# Fitting an antibody to a bacterial FHA domain-containing protein

The surface this antibody covered was a patch of strands and an adjoining loop on a bacterial FHA domain-containing protein. The patch was largely nonpolar, with a glutamate at one edge. All structures and binding outcomes here came from prediction, and none was measured.

Target sequence: MAKIILTKGGTVIQEMTLTKERTTIGRRAHNDLVIDNLAISGEHAVIITIYNDSFLEDLNSTNGTQVNGHPVTKHFLQHNDVIQMARYKLLYQVDTDEEIKDNRPKMFPVPRPDATITVLDGPSAGKEMLLTKVLTTIGRPGIQVAIVTRRPHGYELTHVEGQTYTRVNDTPLSAGARALKDDDVIDIAGTLMRFSWKSA

Starting antibody Fv: VH: EVQLQQSGPELVKPGASVKMSCKASGYKFIFASIHWVKQKPGQGLEWIGFIFPLYDLTKYNEKFKGKATLTSDKSSSTAYMELSSLTSKDSAVYYCARAIHLEPELAYWGQGTTLTVSS VL: DVLMTQTPLSLPVSLGDQASISCRSSQSLVRPGRPTQLEWYLQKPGQSPKLLIYKVSERFSGVPDRFSGSGSGTDFTLKISRVEAEDLGVYYCFQSSYFPLTFGGGTKLEIK

Co-folded model of the target and the binder:
């Protein structure tokens, strides 16, 4: 079950479990989460929640919405994401199966750092892309496209577009998602790329 | 090859509703938004809204809220648009278009569905 | 809403001419840390629009290199270095930086 914790200046104001498919956030009283401050738009943002997956959308607010310090219009939320609207912060949290399945203390108190894609060949060789988003597109539109999905326990790659499948370590992807390992080499749209993410 | 195949022309009476379809192929349907665009004869293009099928996330141009309803069926890779309370002002060609990435850059277009509303 | 204004409304040309189409937005399309999302489309008679340029200057797959896009902020230009018969039709600019997404009014490229 996912929840959001509203804070201002580090002080918890409200906690809300995301039980609705649509949870509205704004200044006006009809919102599910009301933030009564003029820096907050009347209809500021919405969180769409389906099967414990939550998606944040900014509703063209005057002052905008940030996640982990980056301005967003649309953002697929991950555990411990910090949503910021003016001086207010919303901490997004998801209960994990590990807490449900056994009583061992959690050994992972800190989120892993973002993974990196490094281009290995071609005109862009040496360029790096930090994988900060939940969904990141790689490849070339009209030729071959894949999506890197950030999960709580790692990254996975899914072939999206192209008559031939994207390859990882010279093996074509299947129709499903494939977990990415540190130093995996992705061959997509005529370009080789290295995925780098240190396992904990 | 990415293709968007739209349903055939519709002739309807004022006050009725119509539901048109956009069947997608050649890519993983759930990972790209489907946008809808209106074009009256001899006129420009007007953005209606989108659906992102992974989570049935919709966004509408305010002008079309209450007029258009966007849905999708993941199992058939088909997006739908329903237009309600039809008037002659709704007569147009309606296009579906797929985003190029996870951003709303419209790369692939259907052939259009002609809607005629006449008494 | 971001208003997109195209000039000229009609652009008569001879085959082989250079053509230039202007698009101006009512507000800057610059977003901090994000690419400027400005697209150009060609719609030929009886056809759906076809993507030519995205992100101001990126040619979509299969688009000839005689098409080029440029600009920043509020001012954007599509250039065709040598017009061919297949280039005739209506050109639209489109901003996809801010919702609602908005099209320009169109520029008809036609033979003199």
């Amino acid at each position: 079950m996912a929840k959001i914790i509203l804070t201002k200046g580090g002080t918890v104001i409200q906690e809300m479990t995301l039980t609705k498919e649509r949870t509205t956030i704004g200044r006006r009283a009809h919102n599910d989460l009301v933030i009564d401050n003029l820096a907050i738009s009347g209809e500021h943002a919405v969180i769409i929640t389906i099967y414990n997956d939550s998606f944040l959308e900014d509703l063209n607010s005057t002052n905008g919405t940030q996640v982990n310090g980056h301005p967003v219009t649309k953002h697929f939320l991950q555990h411990n994401d910090v949503i910021q609207m003016a001086r207010y912060k919303l901490l997004y949290q998801v209960d994990t199966d590990e807490e449900i399945k056994d009583n061992r203390p959690k050994m992972f108190p800190v989120p892993r750092p973002d993974a990196t894609i490094t281009v290995l060949d071609g005109p862009s060789a040496g360029k790096e892309m930090l994988l900060t988003k939940v969904l990141t597109t790689i490849g070339r539109p009209g030729i071959q496209v894949a999506i890197v999905t950030r999960r709580p326990h790692g990254y996975e790659l899914t072939h999206v577009e192209g008559q031939t499948y994207t390859r990882v370590n010279d093996t074509p992807l299947s129709a499903g998602a494939r977990a990415l390992k540190d130093d995996d080499v992705i061959d997509i749209a005529g370009t080789l790329m290295r995925f780098s993410w240190k396992s904990a | 090859e990415v293709q968007l195949q739209q349903s055939g022309p519709e002739l309807v009476k004022p006050g009725a509703s119509v539901k048109m379809s956009c069947k997608a192929s050649g890519y993983k349907f759930i990972f790209a938004s489907i946008h809808w665009v209106k074009q009256k004869p001899g006129q420009g293009l007007e953005w209606i809204g989108f659906i992102f099928p992974l989570y049935d996330l919709t966004k509408y141009n305010e002008k079309f809220k209450g007029k258009a309803t966007l849905t999708s069926d993941k199992s058939s890779s088909t997006a739908y648009m329903e237009l309600s309370s039809l008037t002659s002002k709704d007569s147009a060609v309606y296009y579906c278009a797929r985003a190029i990435h996870l951003e709303p850059e419209l790369a692939y277009w259907g052939q259009g569905t002609t809607l005629t509303v006449s008494s | 809403d971001v208003l997109m204004t195209q000039t000229p409304l009609s652009l008569p040309v001879s085959l082989g001419d250079q053509a230039s189409i202007s698009c101006r937005s009512s507000q800057s399309l610059v977003r901090p840390g994000r690419p400027t999302q400005l697209e150009w489309y060609l719609q030929k008679p009886g056809q759906s629009p076809k993507l030519l340029i995205y992100k101001v200057s990126e040619r979509f797959s299969g688009v000839p290199d005689r098409f080029s896009g440029s600009g920043s902020g509020t001012d954007f230009t599509l250039k065709i270095s040598r017009v061919e018969a297949e280039d005739l039709g209506v050109y639209y600019c489109f901003q996809s930086s801010y919702f609602p997404l908005t099209f320009g009014g169109g520029t008809k490229l036609e033979i003199k």

Residues are numbered sequentially along each chain, without an antibody numbering scheme. In the starting model, heavy-chain Phe31 and Leu102 lay against the target's strands, both touching its Ile147. Heavy-chain Ile100 and light-chain Phe60 met target Pro141 in the loop, while heavy-chain Arg98 formed a salt bridge with target Glu161. Each round altered the running best, initially this design, and was compared with it.

## Round 1: Heavy-chain position 108

Glycine in place of heavy-chain Tyr108, in CDR-H3, was computed to be about neutral and was not kept. The tyrosine had hydrogen-bonded to target Glu161 and the backbone of target Gly142, whereas glycine made no lasting contact. Elsewhere, heavy-chain His101 gained a backbone hydrogen bond to target Thr137, and heavy-chain Phe31 lost touch with target Thr158. The tyrosine's bonds were apparently dispensable or compensated.

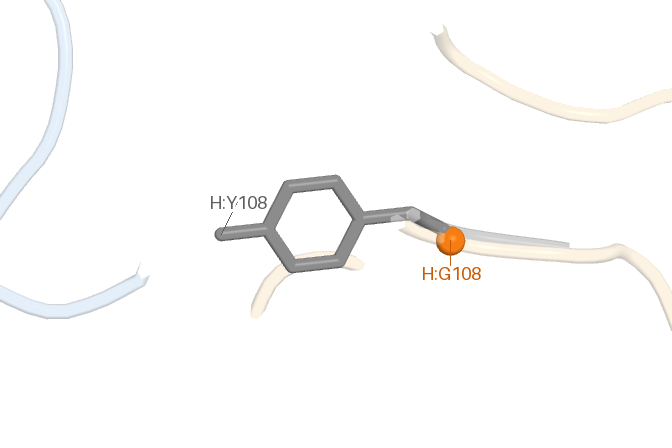
Glycine (orange) in place of heavy-chain Tyr108 (gray), with no target residue, otherwise shown in blue, near enough to draw. In every panel, a dashed line is a polar contact in that particular model; the text goes by what most predictions agree on, which may be fewer bonds.

## Round 2: Heavy-chain position 52

Tyrosine in place of heavy-chain Phe52, in CDR-H2, was predicted to destabilize the complex and was dropped. The phenylalanine had only grazed target Leu135, and the variant could not be placed reliably on the target. A hydroxyl can be costly in nonpolar surroundings, but without a trustworthy model that explanation remained a guess.

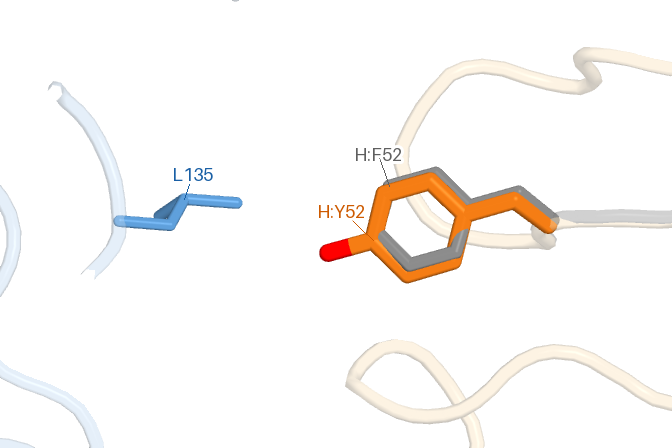
Tyrosine in place of heavy-chain Phe52, overlaid on the earlier pose near target Leu135.

## Round 3: Light-chain position 61

With glycine in place of light-chain Ser61, in CDR-L2, predicted stability hardly moved, so serine stayed. Its faint contact with the target loop from Pro141 to Ile143 disappeared. Heavy-chain Tyr108 also lost its bond to target Gly142 and its packing against Glu161, again suggesting that these contacts mattered little.

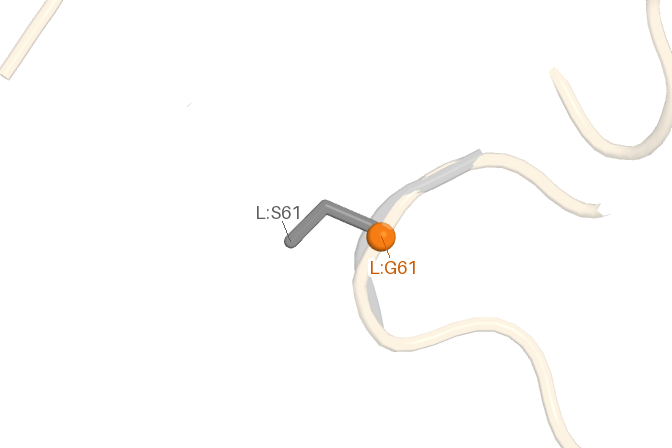
Glycine in place of light-chain Ser61, with no target residue close enough to appear.

## Round 4: Heavy-chain position 28

Arginine in place of heavy-chain Lys28, in CDR-H1, was computed to be neither favorable nor unfavorable, and the running best stood. The pose shifted and contact with target Thr158 lapsed. However, arginine retained the packing and backbone-to-backbone hydrogen bond with target Val160, plus a bond to the backbone of target Ala175. One long, positive side chain seemed to serve as well as another.

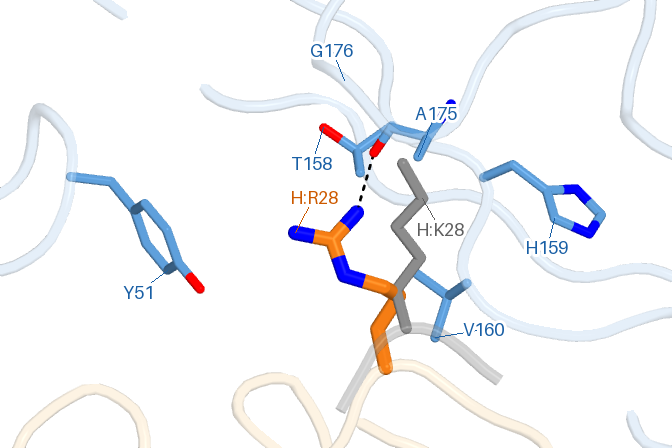
Arginine in place of heavy-chain Lys28, beside target Thr158, His159, Val160 and Ala175.

## Round 5: Heavy-chain position 104

Tyrosine in place of heavy-chain Pro104, in CDR-H3, was predicted to stabilize the complex, and this design became the running best. Proline had made no consistent contact, but tyrosine reached target Asp53, resting against it and forming a hydrogen bond. A phenolic hydroxyl suits a carboxylate, though removing proline may also have let the loop settle differently. The gain came even though heavy-chain Tyr27 lost contact with target Glu161, and heavy-chain Lys28 and Phe31 with target Thr158.

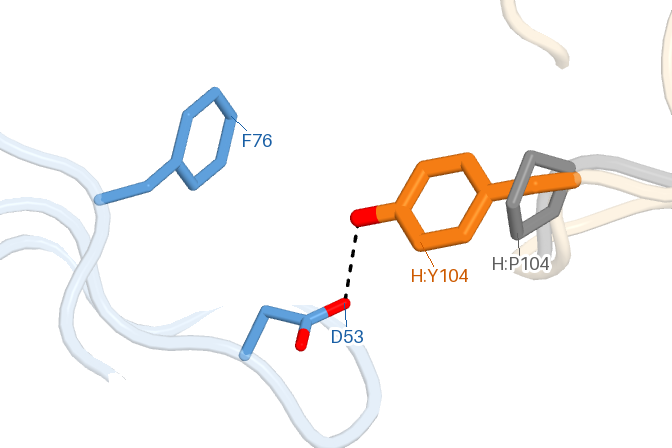
Tyrosine in place of heavy-chain Pro104, with target Asp53 and Phe76.

## Round 6: Heavy-chain position 101

Valine in place of heavy-chain His101, also in CDR-H3, was computed to be favorable and was carried forward. In the running best, histidine had lain against target Val145, Val160 and Glu161, hydrogen-bonding to the last. Valine gave up that bond and nestled against target Val145 and Ile147. A compact hydrocarbon probably matched these aliphatic strand residues better than a polar ring did. Heavy-chain Tyr27 and Lys28 also regained their lost contacts, while heavy-chain Tyr108 stopped packing against target Glu161.

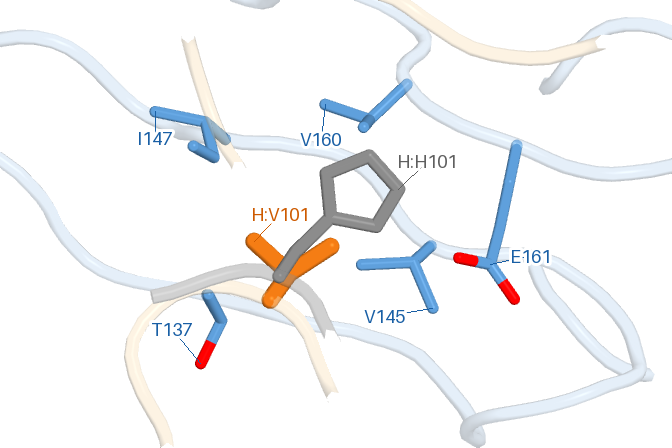
Valine in place of heavy-chain His101, among target Thr137, Val145, Ile147, Val160 and Glu161.

## Round 7: Heavy-chain position 31 and light-chain positions 60 and 61

This round put methionine in place of heavy-chain Phe31, valine in place of light-chain Phe60 and leucine in place of light-chain Ser61. Together they were predicted to destabilize the complex, and none was kept.

Methionine preserved the contacts with target Ile147 and Val160. Valine lost the phenylalanine's hold on target Pro141 and Gly142. Leucine merely brushed the loop, where serine had by now been hydrogen-bonding to the Gly142 backbone. A looser grip on the loop was a plausible cause, but no single change could be blamed.

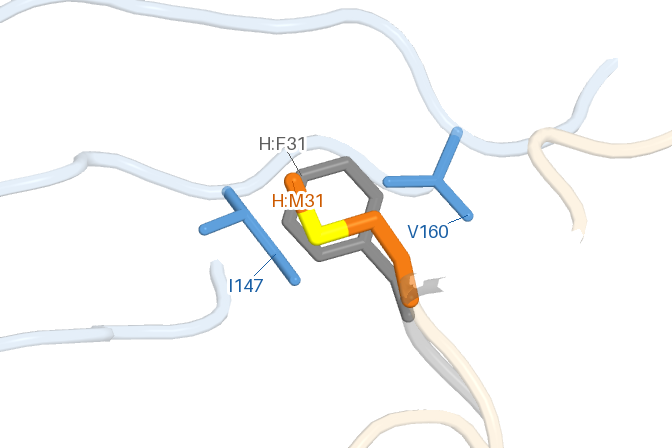
Methionine in place of heavy-chain Phe31, against target Ile147 and Val160.

## Round 8: Heavy-chain position 28

Predicted stability was about the same with isoleucine in place of heavy-chain Lys28, so lysine remained. Contacts with target Thr158 and Ala175 vanished, while the packing and backbone hydrogen bond with target Val160 survived. Since lysine, arginine and isoleucine fared alike, the shared contact with Val160 probably mattered more than charge.

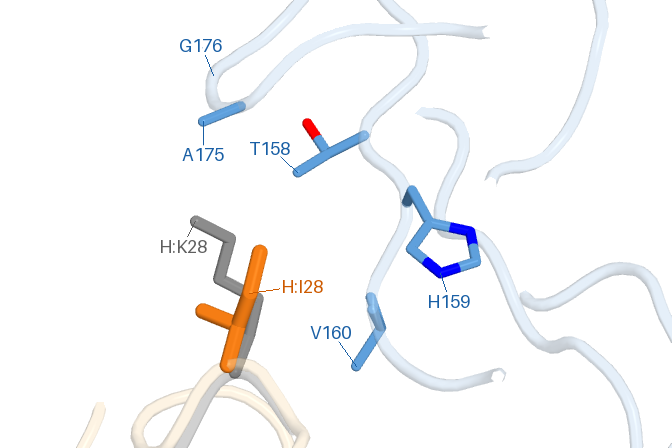
Isoleucine in place of heavy-chain Lys28, near target Thr158, His159, Val160 and Ala175.

## Round 9: Light-chain position 54

Threonine in place of light-chain Tyr54, a framework residue, had little computed effect and was not adopted. The tyrosine had just skimmed target Pro141, and the shorter threonine made no stable contact. So marginal a touch seemed to contribute little.

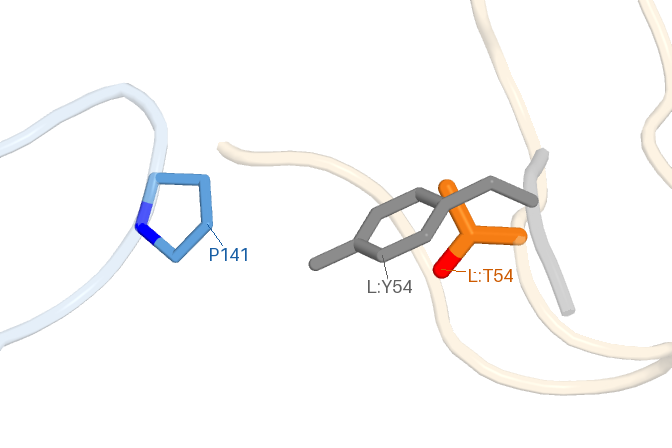
Threonine in place of light-chain Tyr54, near target Pro141.

## Round 10: Heavy-chain position 100

Proline in place of heavy-chain Ile100, in CDR-H3, was computed to be strongly unfavorable and was discarded. Isoleucine had rested on target Pro141, and the variant yielded no dependable pose. Proline restricts the backbone and lacks an amide hydrogen, so it may have distorted the loop that also carried heavy-chain Val101 and Leu102.

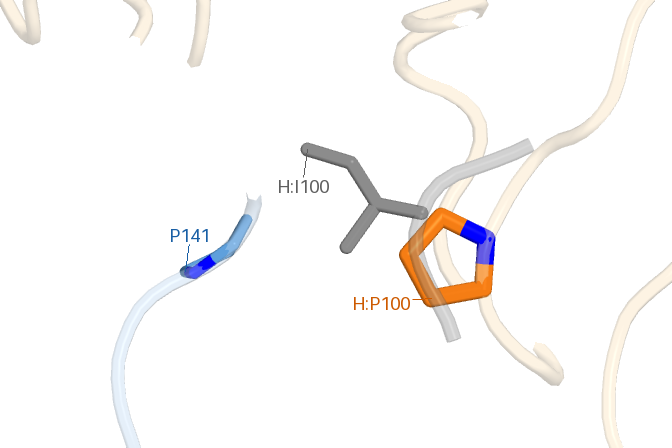
Proline in place of heavy-chain Ile100, overlaid on the earlier pose beside target Pro141.

## Round 11: Heavy-chain positions 28, 33 and 57

Three heavy-chain changes came together: isoleucine in place of Lys28, arginine in place of Ser33 and aspartate in place of Leu57. The combination was predicted to stabilize the complex and became the running best.

Isoleucine held target Val160 as in round 8, when it had been neutral alone. Neither residue at position 33, in CDR-H1, made steady contact, and aspartate, in CDR-H2, gave up leucine's packing against target Phe55 and Phe76. As the pose shifted, heavy-chain Val101 gained target Val160, while heavy-chain Phe50, Phe52 and Tyr55 lost target Phe76, Ile50 and Glu21, respectively. These contacts did not readily explain the gain, and no one change could be credited.

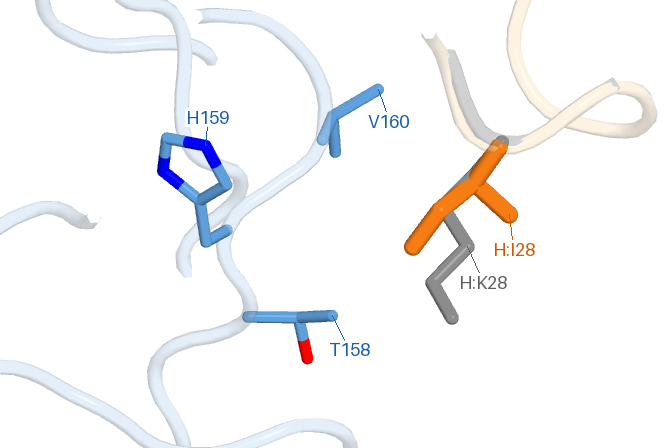
Isoleucine in place of heavy-chain Lys28, beside target Thr158, His159 and Val160.

## Round 12: Heavy-chain position 33 and light-chain positions 60 and 61

Lysine in place of heavy-chain Arg33, proline in place of light-chain Phe60 and phenylalanine in place of light-chain Ser61 were jointly computed to be unfavorable, and all were dropped. Position 33 still made no steady contact. Proline lost target Pro141 and Gly142, and the new phenylalanine met target Ile143 instead of Gly142. The pose moved, and heavy-chain Val101 lost target Val160. As in round 7, removing light-chain Phe60 accompanied a setback, although its effect was not isolated.

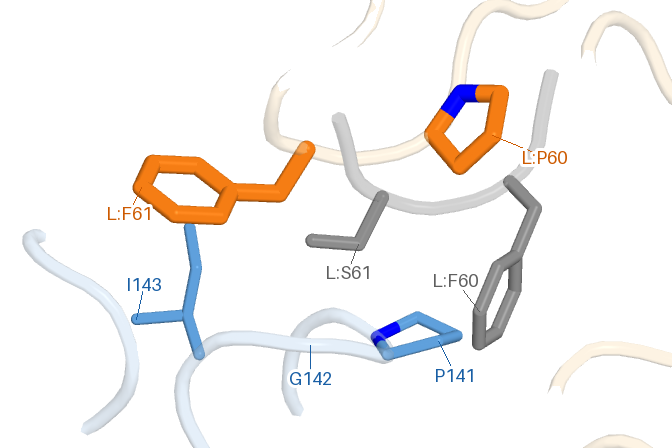
Proline and phenylalanine in place of light-chain Phe60 and Ser61, by target Pro141, Gly142 and Ile143.

## Round 13: Light-chain position 61

Threonine in place of light-chain Ser61 left predicted stability essentially level, and serine was retained. The modelled pose differed, yet threonine touched target Gly142 as serine had. Together with round 3, this suggested that small residues were interchangeable here.

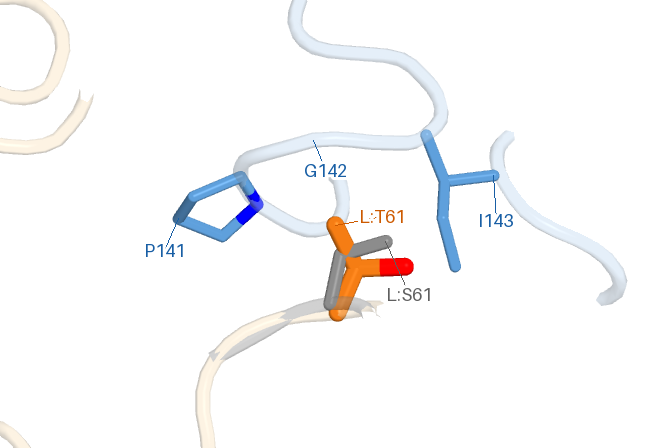
Threonine in place of light-chain Ser61, alongside target Pro141, Gly142 and Ile143.

## Round 14: Heavy-chain position 31

Leucine in place of heavy-chain Phe31, in CDR-H1, was predicted to destabilize the complex and was not kept. Phenylalanine had spanned target Ile147 and Val160, but leucine reached only Val160. The pose shifted, and heavy-chain Tyr27 lost target Glu161. Reach seemed to matter, although methionine had touched both residues in round 7 and was never tested alone.

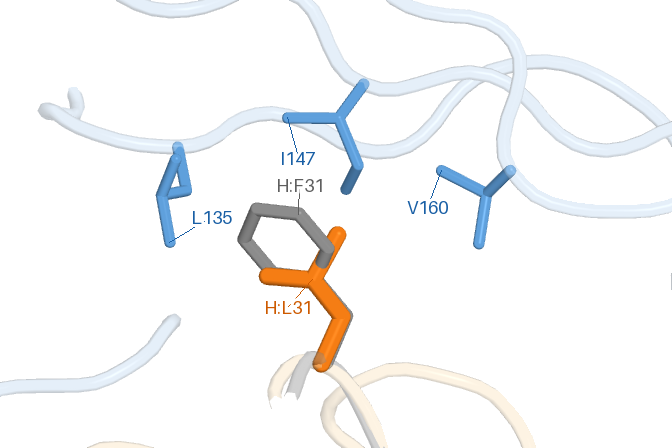
Leucine in place of heavy-chain Phe31, with target Leu135, Ile147 and Val160.

## What this target wants from a binder

The best design came from round 11 and was computed to be far more favorable than the start. Its five changes, all heavy-chain, were Ile28, Arg33, Asp57, Val101 and Tyr104.

Final antibody Fv: VH: EVQLQQSGPELVKPGASVKMSCKASGYIFIFARIHWVKQKPGQGLEWIGFIFPLYDDTKYNEKFKGKATLTSDKSSSTAYMELSSLTSKDSAVYYCARAIVLEYELAYWGQGTTLTVSS VL: DVLMTQTPLSLPVSLGDQASISCRSSQSLVRPGRPTQLEWYLQKPGQSPKLLIYKVSERFSGVPDRFSGSGSGTDFTLKISRVEAEDLGVYYCFQSSYFPLTFGGGTKLEIK

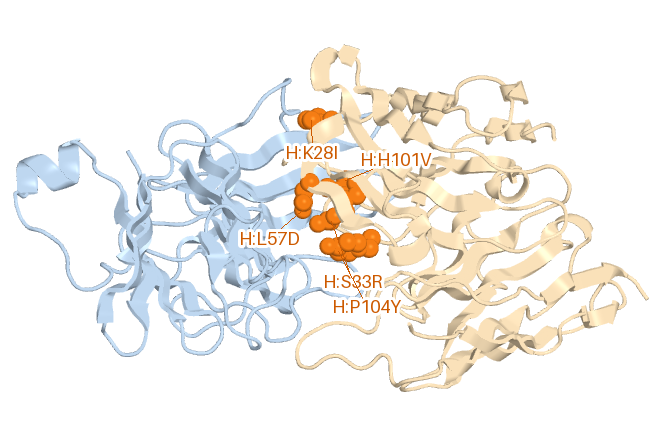
The final complex, with the target pale blue, the antibody pale orange and the changed side chains as orange spheres.

The predictions favored nonpolar cover for the target's strands. In the confidently modelled final interface, compact heavy-chain Val101 met target Thr137, Val145, Ile147 and Val160. Heavy-chain Leu102 covered target Leu135, Thr137 and Ile147, and the large ring of heavy-chain Phe31 bridged Ile147 and Val160. Heavy-chain position 28 supplied a backbone bond to target Val160 and tolerated varied side chains.

At the target's Pro141 loop, the models favored keeping hydrophobic heavy-chain Ile100 and, less certainly, aromatic light-chain Phe60, with a small residue at light-chain 61. Target Glu161 paired with positively charged heavy-chain Arg98, which was never varied, and with heavy-chain Tyr27 and the apparently dispensable Tyr108. Tyrosine was favored over proline at heavy-chain 104, though its bond to target Asp53 was not among the final contacts.

The predictions argued against proline at heavy-chain 100, tyrosine at heavy-chain 52, leucine at heavy-chain 31 and a return to histidine at heavy-chain 101. They also disfavored both combinations that removed light-chain Phe60 while enlarging its neighbor at position 61.